# Shaping a Minibinder Against a RelE/ParE Family Toxin

A tyrosine closes the target's chain, offering a binder both an aromatic ring and backbone atoms for hydrogen bonding. Beside it lies a helix whose face combines small alanines with a leucine and polar side chains. This site belongs to a RelE/ParE family toxin from a type II toxin-antitoxin system of an unclassified Mesorhizobium.

Target sequence: MSEWTILDYIEPTGRNCAADWLAGLSHEAQAVIAQRLLAMEGMKVWSEKWASKLSDWDGLIELRVTYKGVQYRPLGVYQPNKRFVLLGGAIEKGNEMPRRHLDSADRRRKQLQKDPTRVRQHEY

Starting minibinder, 91 residues: NPGLTPEEKAEVLQEKTDLVSYNKVVKNKLIEMAEETKRVIEEAKESGKEDAKAKLAAQKKKLEFYKLVFPVGVAKVDEAIQVLEDFEATL

Co-folded model of the target and the binder:
């Protein structure tokens, strides 16, 4: 019995941007991120160690996963009823993420606001 | 460390609670994996030989990734792989 539902945003074209981002990572990084998401499904509350608001990006949330010194940052938004929708991701270097990935996640956040049903359950 | 603060004790308790919930999620995912593998085999039975082999190859690749995701579940994943390979040998 999970506390949270992890979902993926689906673009109008049918593209799953979070899955595409994950597929570009090493298999080990994909597995570590998957393990973290599974653990977070069972957490009652997500502490700031695991998930934090991005101060300049209204509503956008970064998940925090570090593996072999690399800071993986799945990006998403909260929805009612303990749902978290993945919009994509980036790798943070020097406390910064590439602006393009943040812009894309923000665009998807806005599209999701217009159609909150544009999601699929995250597949591990 | 000698003595934990109330905040540290609460964090330790939360970590233990999260572990119990995580184990339940993992158990359910492993059950779903086994059921999915059975469904893939049934679909393969209704397919031509080459399509069947493609379906089985795709499922096996997914199961190999699950061995990385579910380290405490490797035996269960290996069981599903064996079931899939046993069927593949009949093609």
């Amino acid at each position: 019995m999970s506390e949270w539902t992890i979902l993926d945003y689906i673009e109008p074209t049918g593209r799953n941007c979070a899955a595409d981002w994950l597929a570009g990572l090493s298999h080990e990084a994909q597995a570590v991120i998957a393990q973290r998401l599974l653990a977070m499904e069972g957490m009652k509350v997500w502490s700031e160690k695991w998930a934090s608001k991005l101060s300049d990006w209204d509503g956008l949330i970064e998940l925090r996963v570090t593996y072999k010194g690399v800071q993986y940052r799945p990006l998403g938004v909260y929805q009612p009823n303990k749902r978290f929708v993945l919009l994509g991701g980036a790798i943070e270097k020097g406390n910064e993420m590439p602006r393009r990935h943040l812009d894309s996640a923000d665009r998807r956040r806005k599209q999701l606001q217009k159609d909150p049903t544009r999601v699929r359950q995250h597949e591990y | 460390n000698p003595g934990l603060t109330p905040e540290e004790k609460a964090e330790v308790l939360q970590e233990k609670t999260d572990l119990v919930s995580y184990n339940k999620v993992v158990k359910n995912k492993l059950i779903e994996m086994a059921e999915e593998t059975k469904r893939v085999i049934e679909e393969a039975k209704e397919s031509g030989k080459e399509d069947a082999k493609a379906k089985l190859a795709a499922q096996k690749k997914k199961l190999e990734f699950y061995k990385l995701v579910f380290p405490v579940g490797v035996a269960k994943v290996d069981e599903a792989i064996q079931v899939l390979e046993d069927f593949e040998a009949t093609l």

Every structure and binding outcome here comes from computation, with no experimental measurement behind it. Each candidate makes substitutions in the parent sequence, the best binder design up to that point.

## 1. Positions 25 and 66

What happens when the binder's Val25 goes to Ala in the first helix and Tyr66 to Met in the second?

Result: Computed binding goes down sharply, and the parent sequence stays. In the parent, Val25 rests against the target's Ser2 and Glu41, while Tyr66 lies against the target's Tyr124 and hydrogen-bonds to its backbone. Alanine offers less surface and methionine has no hydroxyl, so either could be responsible, but the candidate cannot be placed reliably on the target.

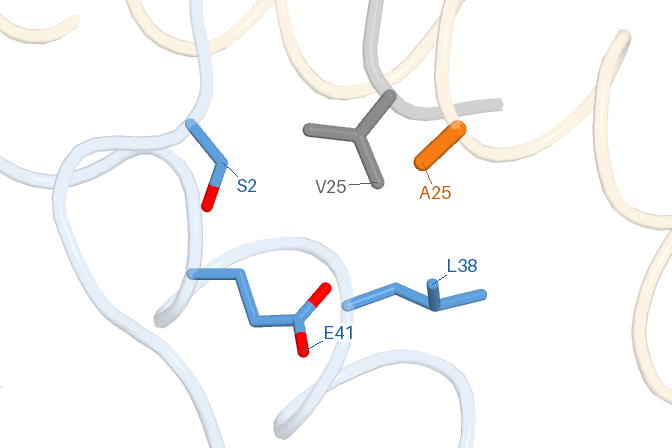
Val25 to Ala, with the old side chain in gray, the new one in orange, and target residues Ser2, Leu38 and Glu41 in blue. Dashes in these pictures mark polar contacts in a single prediction; the description keeps to bonds found in a majority of the models.

## 2. Positions 21, 24, 42 and 80

How does the binder fare with Ser21 to Ile, Lys24 to Leu, Glu42 to Lys and Ala80 to Ser?

Result: It scores below the parent sequence and is dropped. In the first helix, Ser21 meets the target's Gly42, and isoleucine extends that reach to the target's Ser2 and Glu3. Binder position 24 only grazes the target's Met1 either way, and the other two make no lasting contact. The contacts do not explain the loss, though they show that touching more of the target need not help.

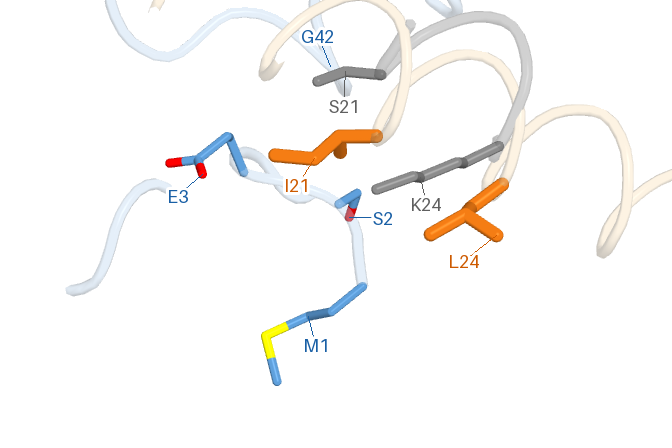
Ser21 to Ile and Lys24 to Leu, with target residues Met1, Ser2, Glu3 and Gly42.

## 3. Positions 21, 25, 42 and 49

What if Ser21 to Ile and Glu42 to Lys come instead with Val25 to Lys and Lys49 to Ala?

Result: This is a predicted loss, and nothing carries forward. Lysine at binder position 25 might seem a natural partner for the target's Glu41, which valine touches, but no dependable bound structure emerges to support that pairing. Crowding at binder positions 21 and 25 is one possible cause.

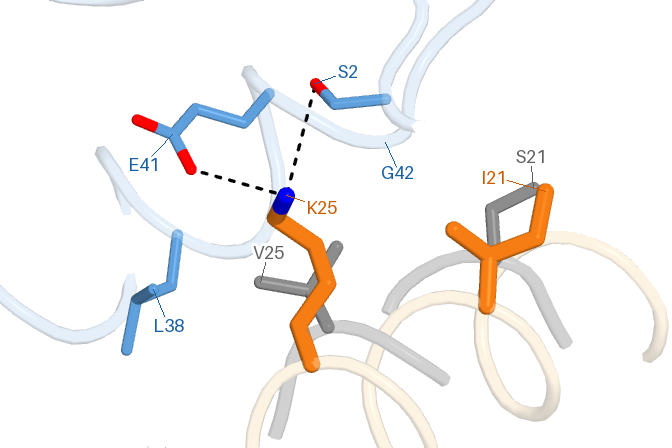
Val25 to Lys and Ser21 to Ile, with target residues Ser2, Leu38, Glu41 and Gly42.

## 4. Positions 17 and 24

What do Thr17 to Glu and Lys24 to Gln, both in the first helix, do together?

Result: Computed binding goes up, making this the parent sequence. Position 17 has no steady target partner, and position 24 still only brushes the target's Met1. The difference appears elsewhere, as the binder's Lys29 gains a salt bridge to the target's Glu41. The altered charge along the helix may favor that pairing, though neither substitution can be credited alone.

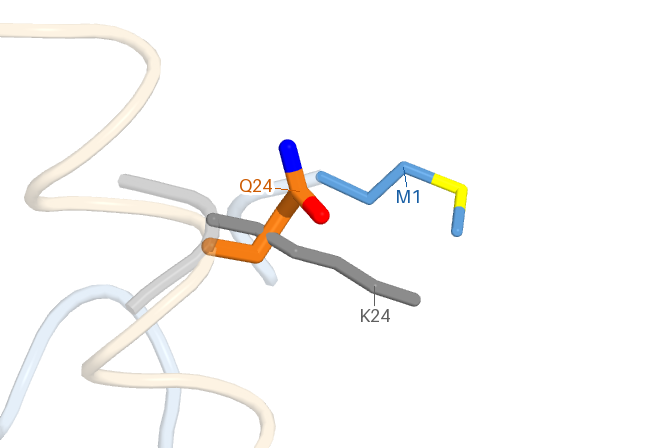
Lys24 to Gln, with target residue Met1.

## 5. Positions 15, 18, 22 and 29

How does that helix respond to Glu15 to Pro, Asp18 to Glu, Tyr22 to Leu and Lys29 to Arg?

Result: The candidate underperforms badly in silico and is set aside. In the parent, Asp18 meets the target's Met43, Tyr22 covers its Leu38 and Ala39, and Lys29 touches its Leu38 and Tyr124 while pairing with its Glu41. All three change at once, and proline may also disrupt the helix. With no trustworthy placement, these causes cannot be separated.

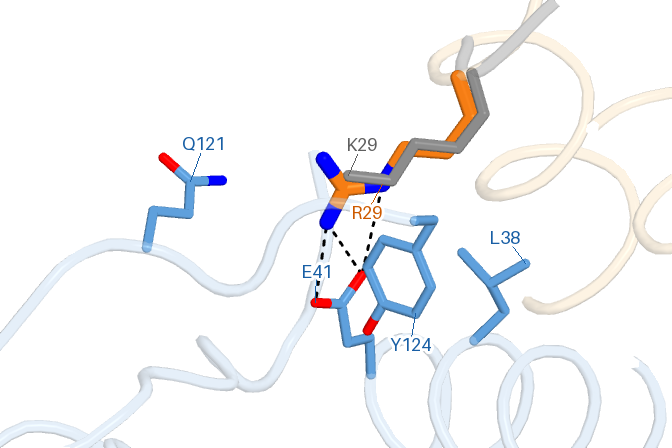
Lys29 to Arg, with target residues Leu38, Glu41, Gln121 and Tyr124.

## 6. Positions 18, 25, 29 and 71

Where do Asp18 to Glu, Val25 to Arg, Lys29 to Tyr and the loop substitution Pro71 to Ser lead?

Result: They bring a large predicted loss, so the parent sequence stands. Tyrosine cannot reproduce Lys29's salt bridge, and arginine may be too long for Val25's place among the target's Ser2, Leu38 and Glu41. Both are inferences from the parent, since this candidate's bound arrangement is uncertain.

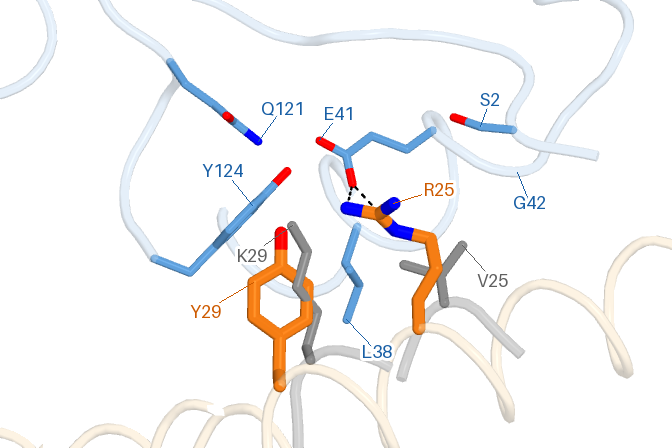
Val25 to Arg and Lys29 to Tyr, with target residues including Ser2, Leu38, Glu41 and Tyr124.

## 7. Positions 18 and 66

What should we expect from Asp18 to Trp with Tyr66 to Met?

Result: The pair scores far below the parent sequence and is discarded. Tryptophan keeps the contact with the target's Met43 and adds its Ala39 and Trp50, while the binder's Glu11 gains a salt bridge to the target's Lys49. However, Met66 touches the target's Tyr124 without the hydrogen bond, and Val25 loses the target's Ser2 and Glu41. The new contacts apparently fail to replace the old.

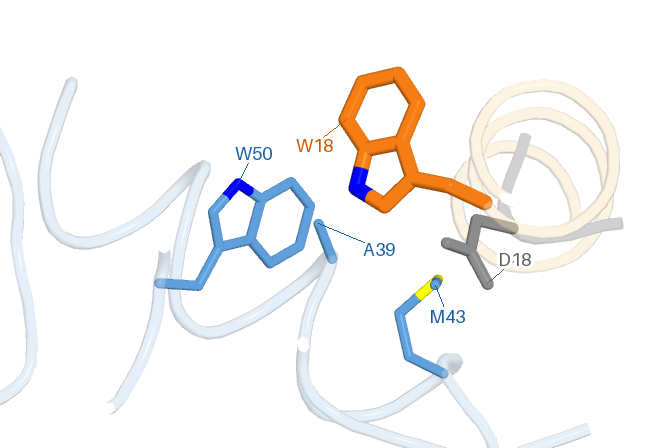
Asp18 to Trp, with target residues Ala39, Met43 and Trp50.

## 8. Position 65

What does Phe65 to Leu, in the second helix, do by itself?

Result: Computed binding drops steeply, and phenylalanine stays. Its ring spans the target's Gln30, Ala31 and Tyr124, whereas the leucine variant finds no convincing position on the target. Because this substitution comes alone, it suggests that hydrophobicity is insufficient here and that the ring's breadth matters.

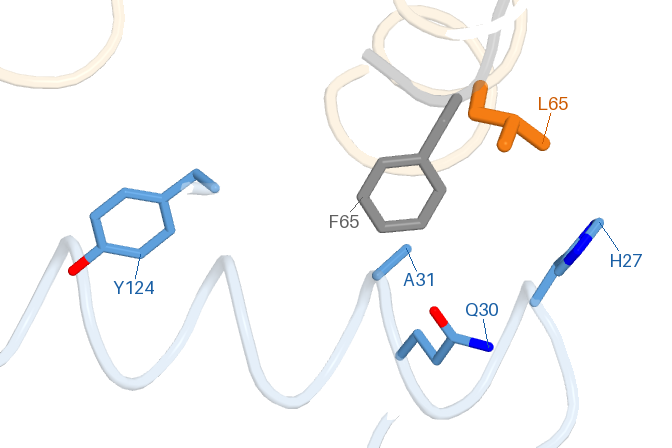
Phe65 to Leu laid onto the parent's pose, with target residues His27, Gln30, Ala31 and Tyr124.

## 9. Position 36

What follows from a single charge reversal in the first helix, Glu36 to Lys?

Result: A predicted gain makes this the new parent sequence. Neither side chain holds a steady target contact, but the binder's Lys62 now lies against the target's Tyr124 and hydrogen-bonds to its backbone. The effect seems indirect, perhaps because positive charge suits the target's acidic chain end.

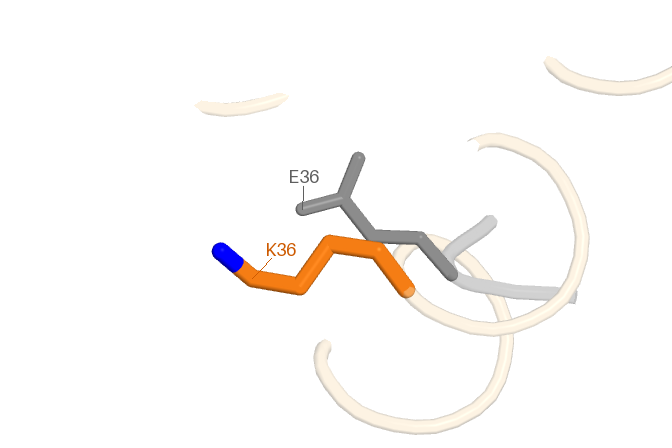
Glu36 to Lys, with no target residue close enough to be drawn.

## 10. Positions 18, 22, 66 and 68

How do Asp18 to Asn, Tyr22 to Phe, Tyr66 to Leu and Leu68 to Ile compare with the parent?

Result: The candidate is expected to be a much weaker binder and is not kept. Positions 18 and 22 retain their partners, while position 68 shifts from the target's His27 to its Ala31. Binder positions 62 and 66 both lose their hydrogen bonds to the target's Tyr124. That may outweigh new salt bridges from the binder's Lys36 and Lys62 to the target's Glu123.

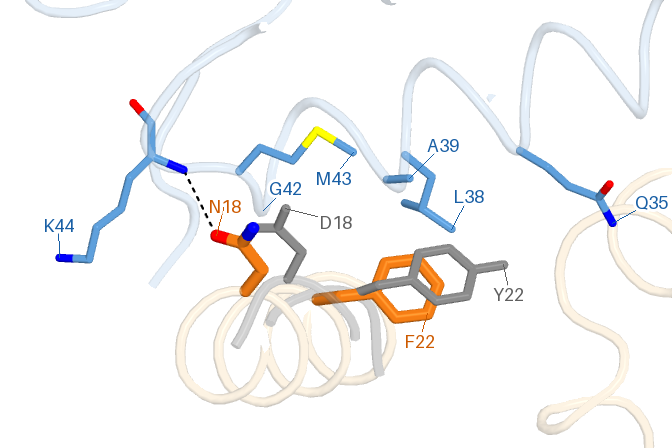
Tyr22 to Phe and Asp18 to Asn, with target residues including Leu38, Ala39 and Met43.

## 11. Positions 21, 28, 32 and 49

What about Ser21 to Gly, Asn28 to Glu, Glu32 to Gln and Lys49 to Leu?

Result: The candidate outperforms the parent sequence in silico, and all four substitutions carry forward. Glu28 settles against the target's Met1, which asparagine only skims, and the binder's Leu68 adds the target's Ala31. Positions 32 and 49 remain without steady partners.

There are costs: glycine gives up serine's hydrogen bond to the target's Gly42 backbone, the binder's Val69 loses its backbone hydrogen bond to the target's Gln35, and Lys62 no longer lies flush against the target's Tyr124. A small residue at 21 and a longer one at 28 may improve the overall fit, but neither is tested alone.

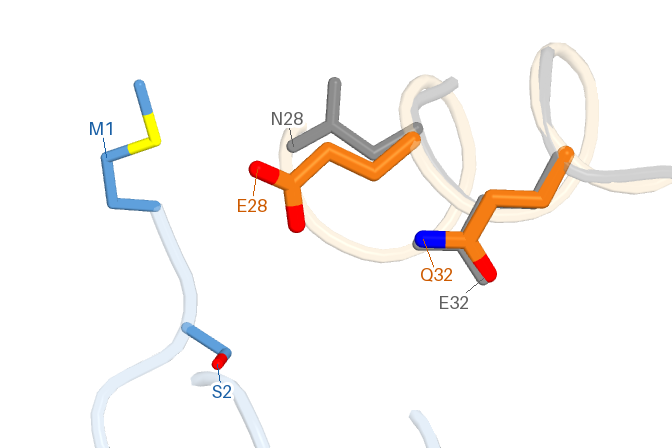
Asn28 to Glu and Glu32 to Gln, with target residues Met1 and Ser2.

## 12. Positions 25, 29, 68 and 70

What comes of Val25 to Ile, Lys29 to Ile, Leu68 to Ile and Phe70 to Val?

Result: Computed binding falls a long way, leaving the parent sequence in place. The binder's Val25, Lys29 and Phe70 all touch the target's Leu38, so these substitutions reshape its surroundings and remove the charge needed for the salt bridge. That is a plausible cause, although the new complex cannot be modelled with confidence.

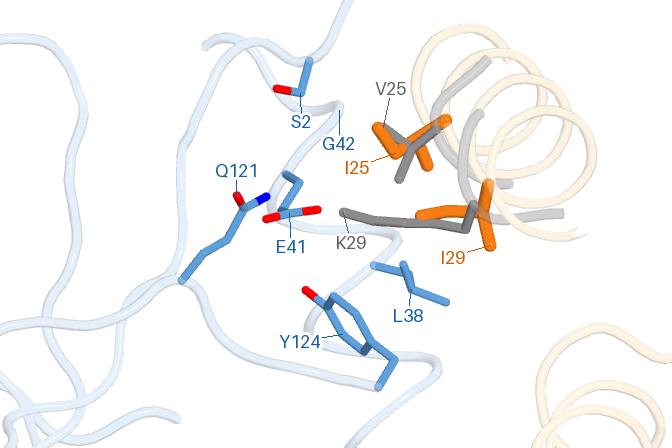
Val25 to Ile and Lys29 to Ile, with target residues including Ser2, Leu38, Glu41 and Tyr124.

## 13. Position 22

Which way does Tyr22 to Trp move the prediction?

Result: It scores below the parent sequence, so tyrosine remains. Both rings cover the target's Leu38 and Ala39, and the contacts alone do not explain the difference. The larger ring gains no partner and may simply fit less well.

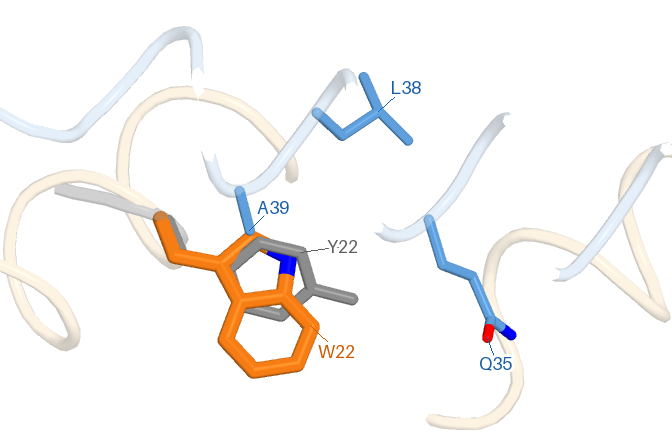
Tyr22 to Trp, with target residues Gln35, Leu38 and Ala39.

## 14. Positions 17, 28, 65 and 69

How do Glu17 to Asp, Glu28 to Ile, Phe65 to Val and Val69 to Leu play out?

Result: The predicted loss is large, and none is retained. Positions 17 and 28 keep their contacts, but Val65 loses the target's Gln30 and Ala31. Position 69 leaves the target's Ala31 and Ala34 for its Gln35, Leu38 and Tyr124. The binder's Val25 loses the target's Leu38, and its Lys62 and Tyr66 lose their hydrogen bonds to the target's Tyr124. The second helix appears to sit differently, and new polar links to the target's Gln35 and Glu123 do not compensate.

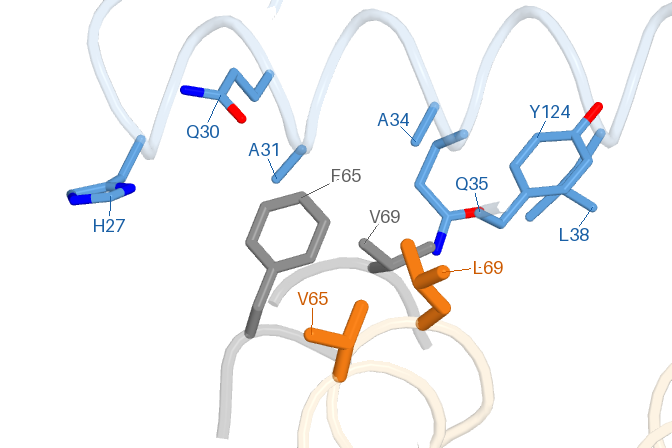
Val69 to Leu and Phe65 to Val, with target residues including Gln30, Ala31, Ala34, Gln35, Leu38 and Tyr124.

## 15. Positions 21, 25, 66 and 68

What is the effect of Gly21 to Ile, Val25 to Asn, Tyr66 to Leu and Leu68 to Ala?

Result: This candidate greatly underperforms in silico and is dropped. It yields no reliable complex, but the parent suggests several liabilities. Asparagine puts a polar group beside the target's Leu38, leucine lacks the hydroxyl that reaches its Tyr124, and alanine offers little surface to its His27 and Ala31.

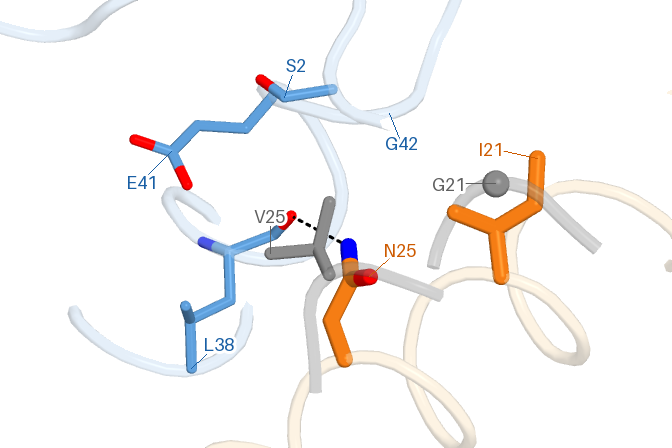
Val25 to Asn and Gly21 to Ile, with target residues Ser2, Leu38, Glu41 and Gly42.

## 16. Position 69

How does the second helix take Val69 to Gln alone?

Result: The candidate is expected to be a far weaker binder, and valine stays. Valine nestles against the target's Ala31 and Ala34, while the glutamine variant has no well-defined placement. A longer, polar side chain probably suits this close, nonpolar patch poorly. Leucine's departure from the same patch in candidate 14 suggests that shape matters too.

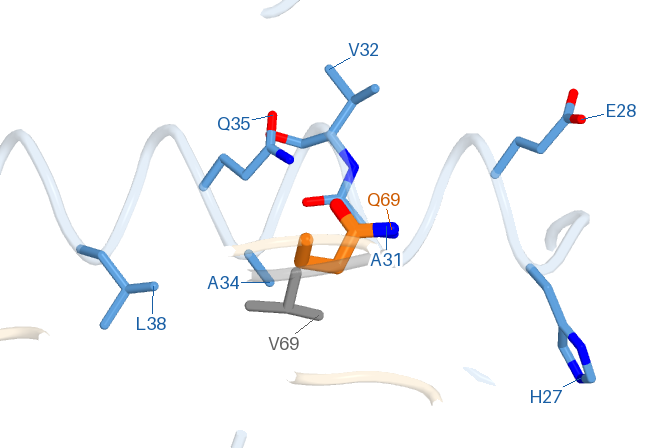
Val69 to Gln laid onto the parent's pose, with target residues including Ala31, Ala34, Gln35 and Leu38.

## What does this target want from a binder?

The best design overall is candidate 11, whose computed binding is far above that of the start and whose interface is predicted with confidence. It carries Thr17 to Glu, Ser21 to Gly, Lys24 to Gln, Asn28 to Glu, Glu32 to Gln, Glu36 to Lys and Lys49 to Leu.

Final sequence: NPGLTPEEKAEVLQEKEDLVGYNQVVKEKLIQMAEKTKRVIEEAKESGLEDAKAKLAAQKKKLEFYKLVFPVGVAKVDEAIQVLEDFEATL

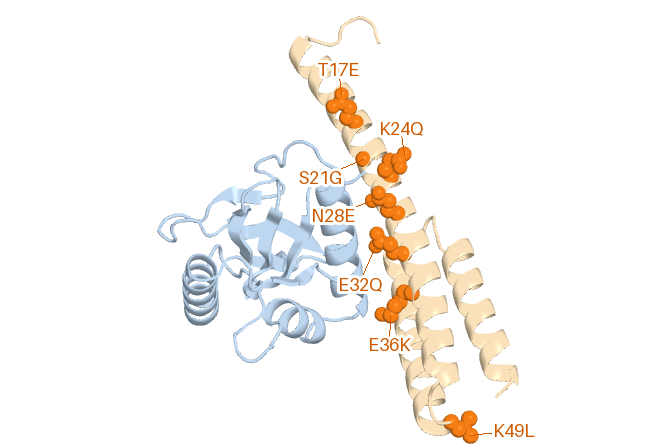
The whole final complex, with the target in pale blue, the binder in pale orange and side chains that differ from the start as orange spheres.

The predictions favor keeping the central contacts and adjusting their surroundings. Single substitutions give the clearest guidance: a broad aromatic ring at binder position 65 against the target's Gln30 and Ala31, a compact valine at 69 against its Ala31 and Ala34, and tyrosine over tryptophan at 22 against its Leu38 and Ala39. Outside the direct contacts, lysine is favored over glutamate at binder position 36.

Grouped substitutions give more tentative support to the binder's Val25 and Phe70 as nonpolar partners for the target's Leu38, Lys29 as a positive partner for its Glu41, and Tyr66 and Lys62 as hydrogen-bond donors to its Tyr124 backbone. At the edges, the favored design sets Asp18 against the target's Met43, Glu28 against its Met1, and Leu68 against its His27 and Ala31, with a backbone hydrogen bond to its Gln35.

The predictions argue against a smaller aliphatic residue at binder position 65, a longer side chain at 69 and, less certainly, added bulk at 21 or any replacement of Val25. They also disfavor trading the hydrogen bonds to the target's terminal tyrosine for extra contacts elsewhere.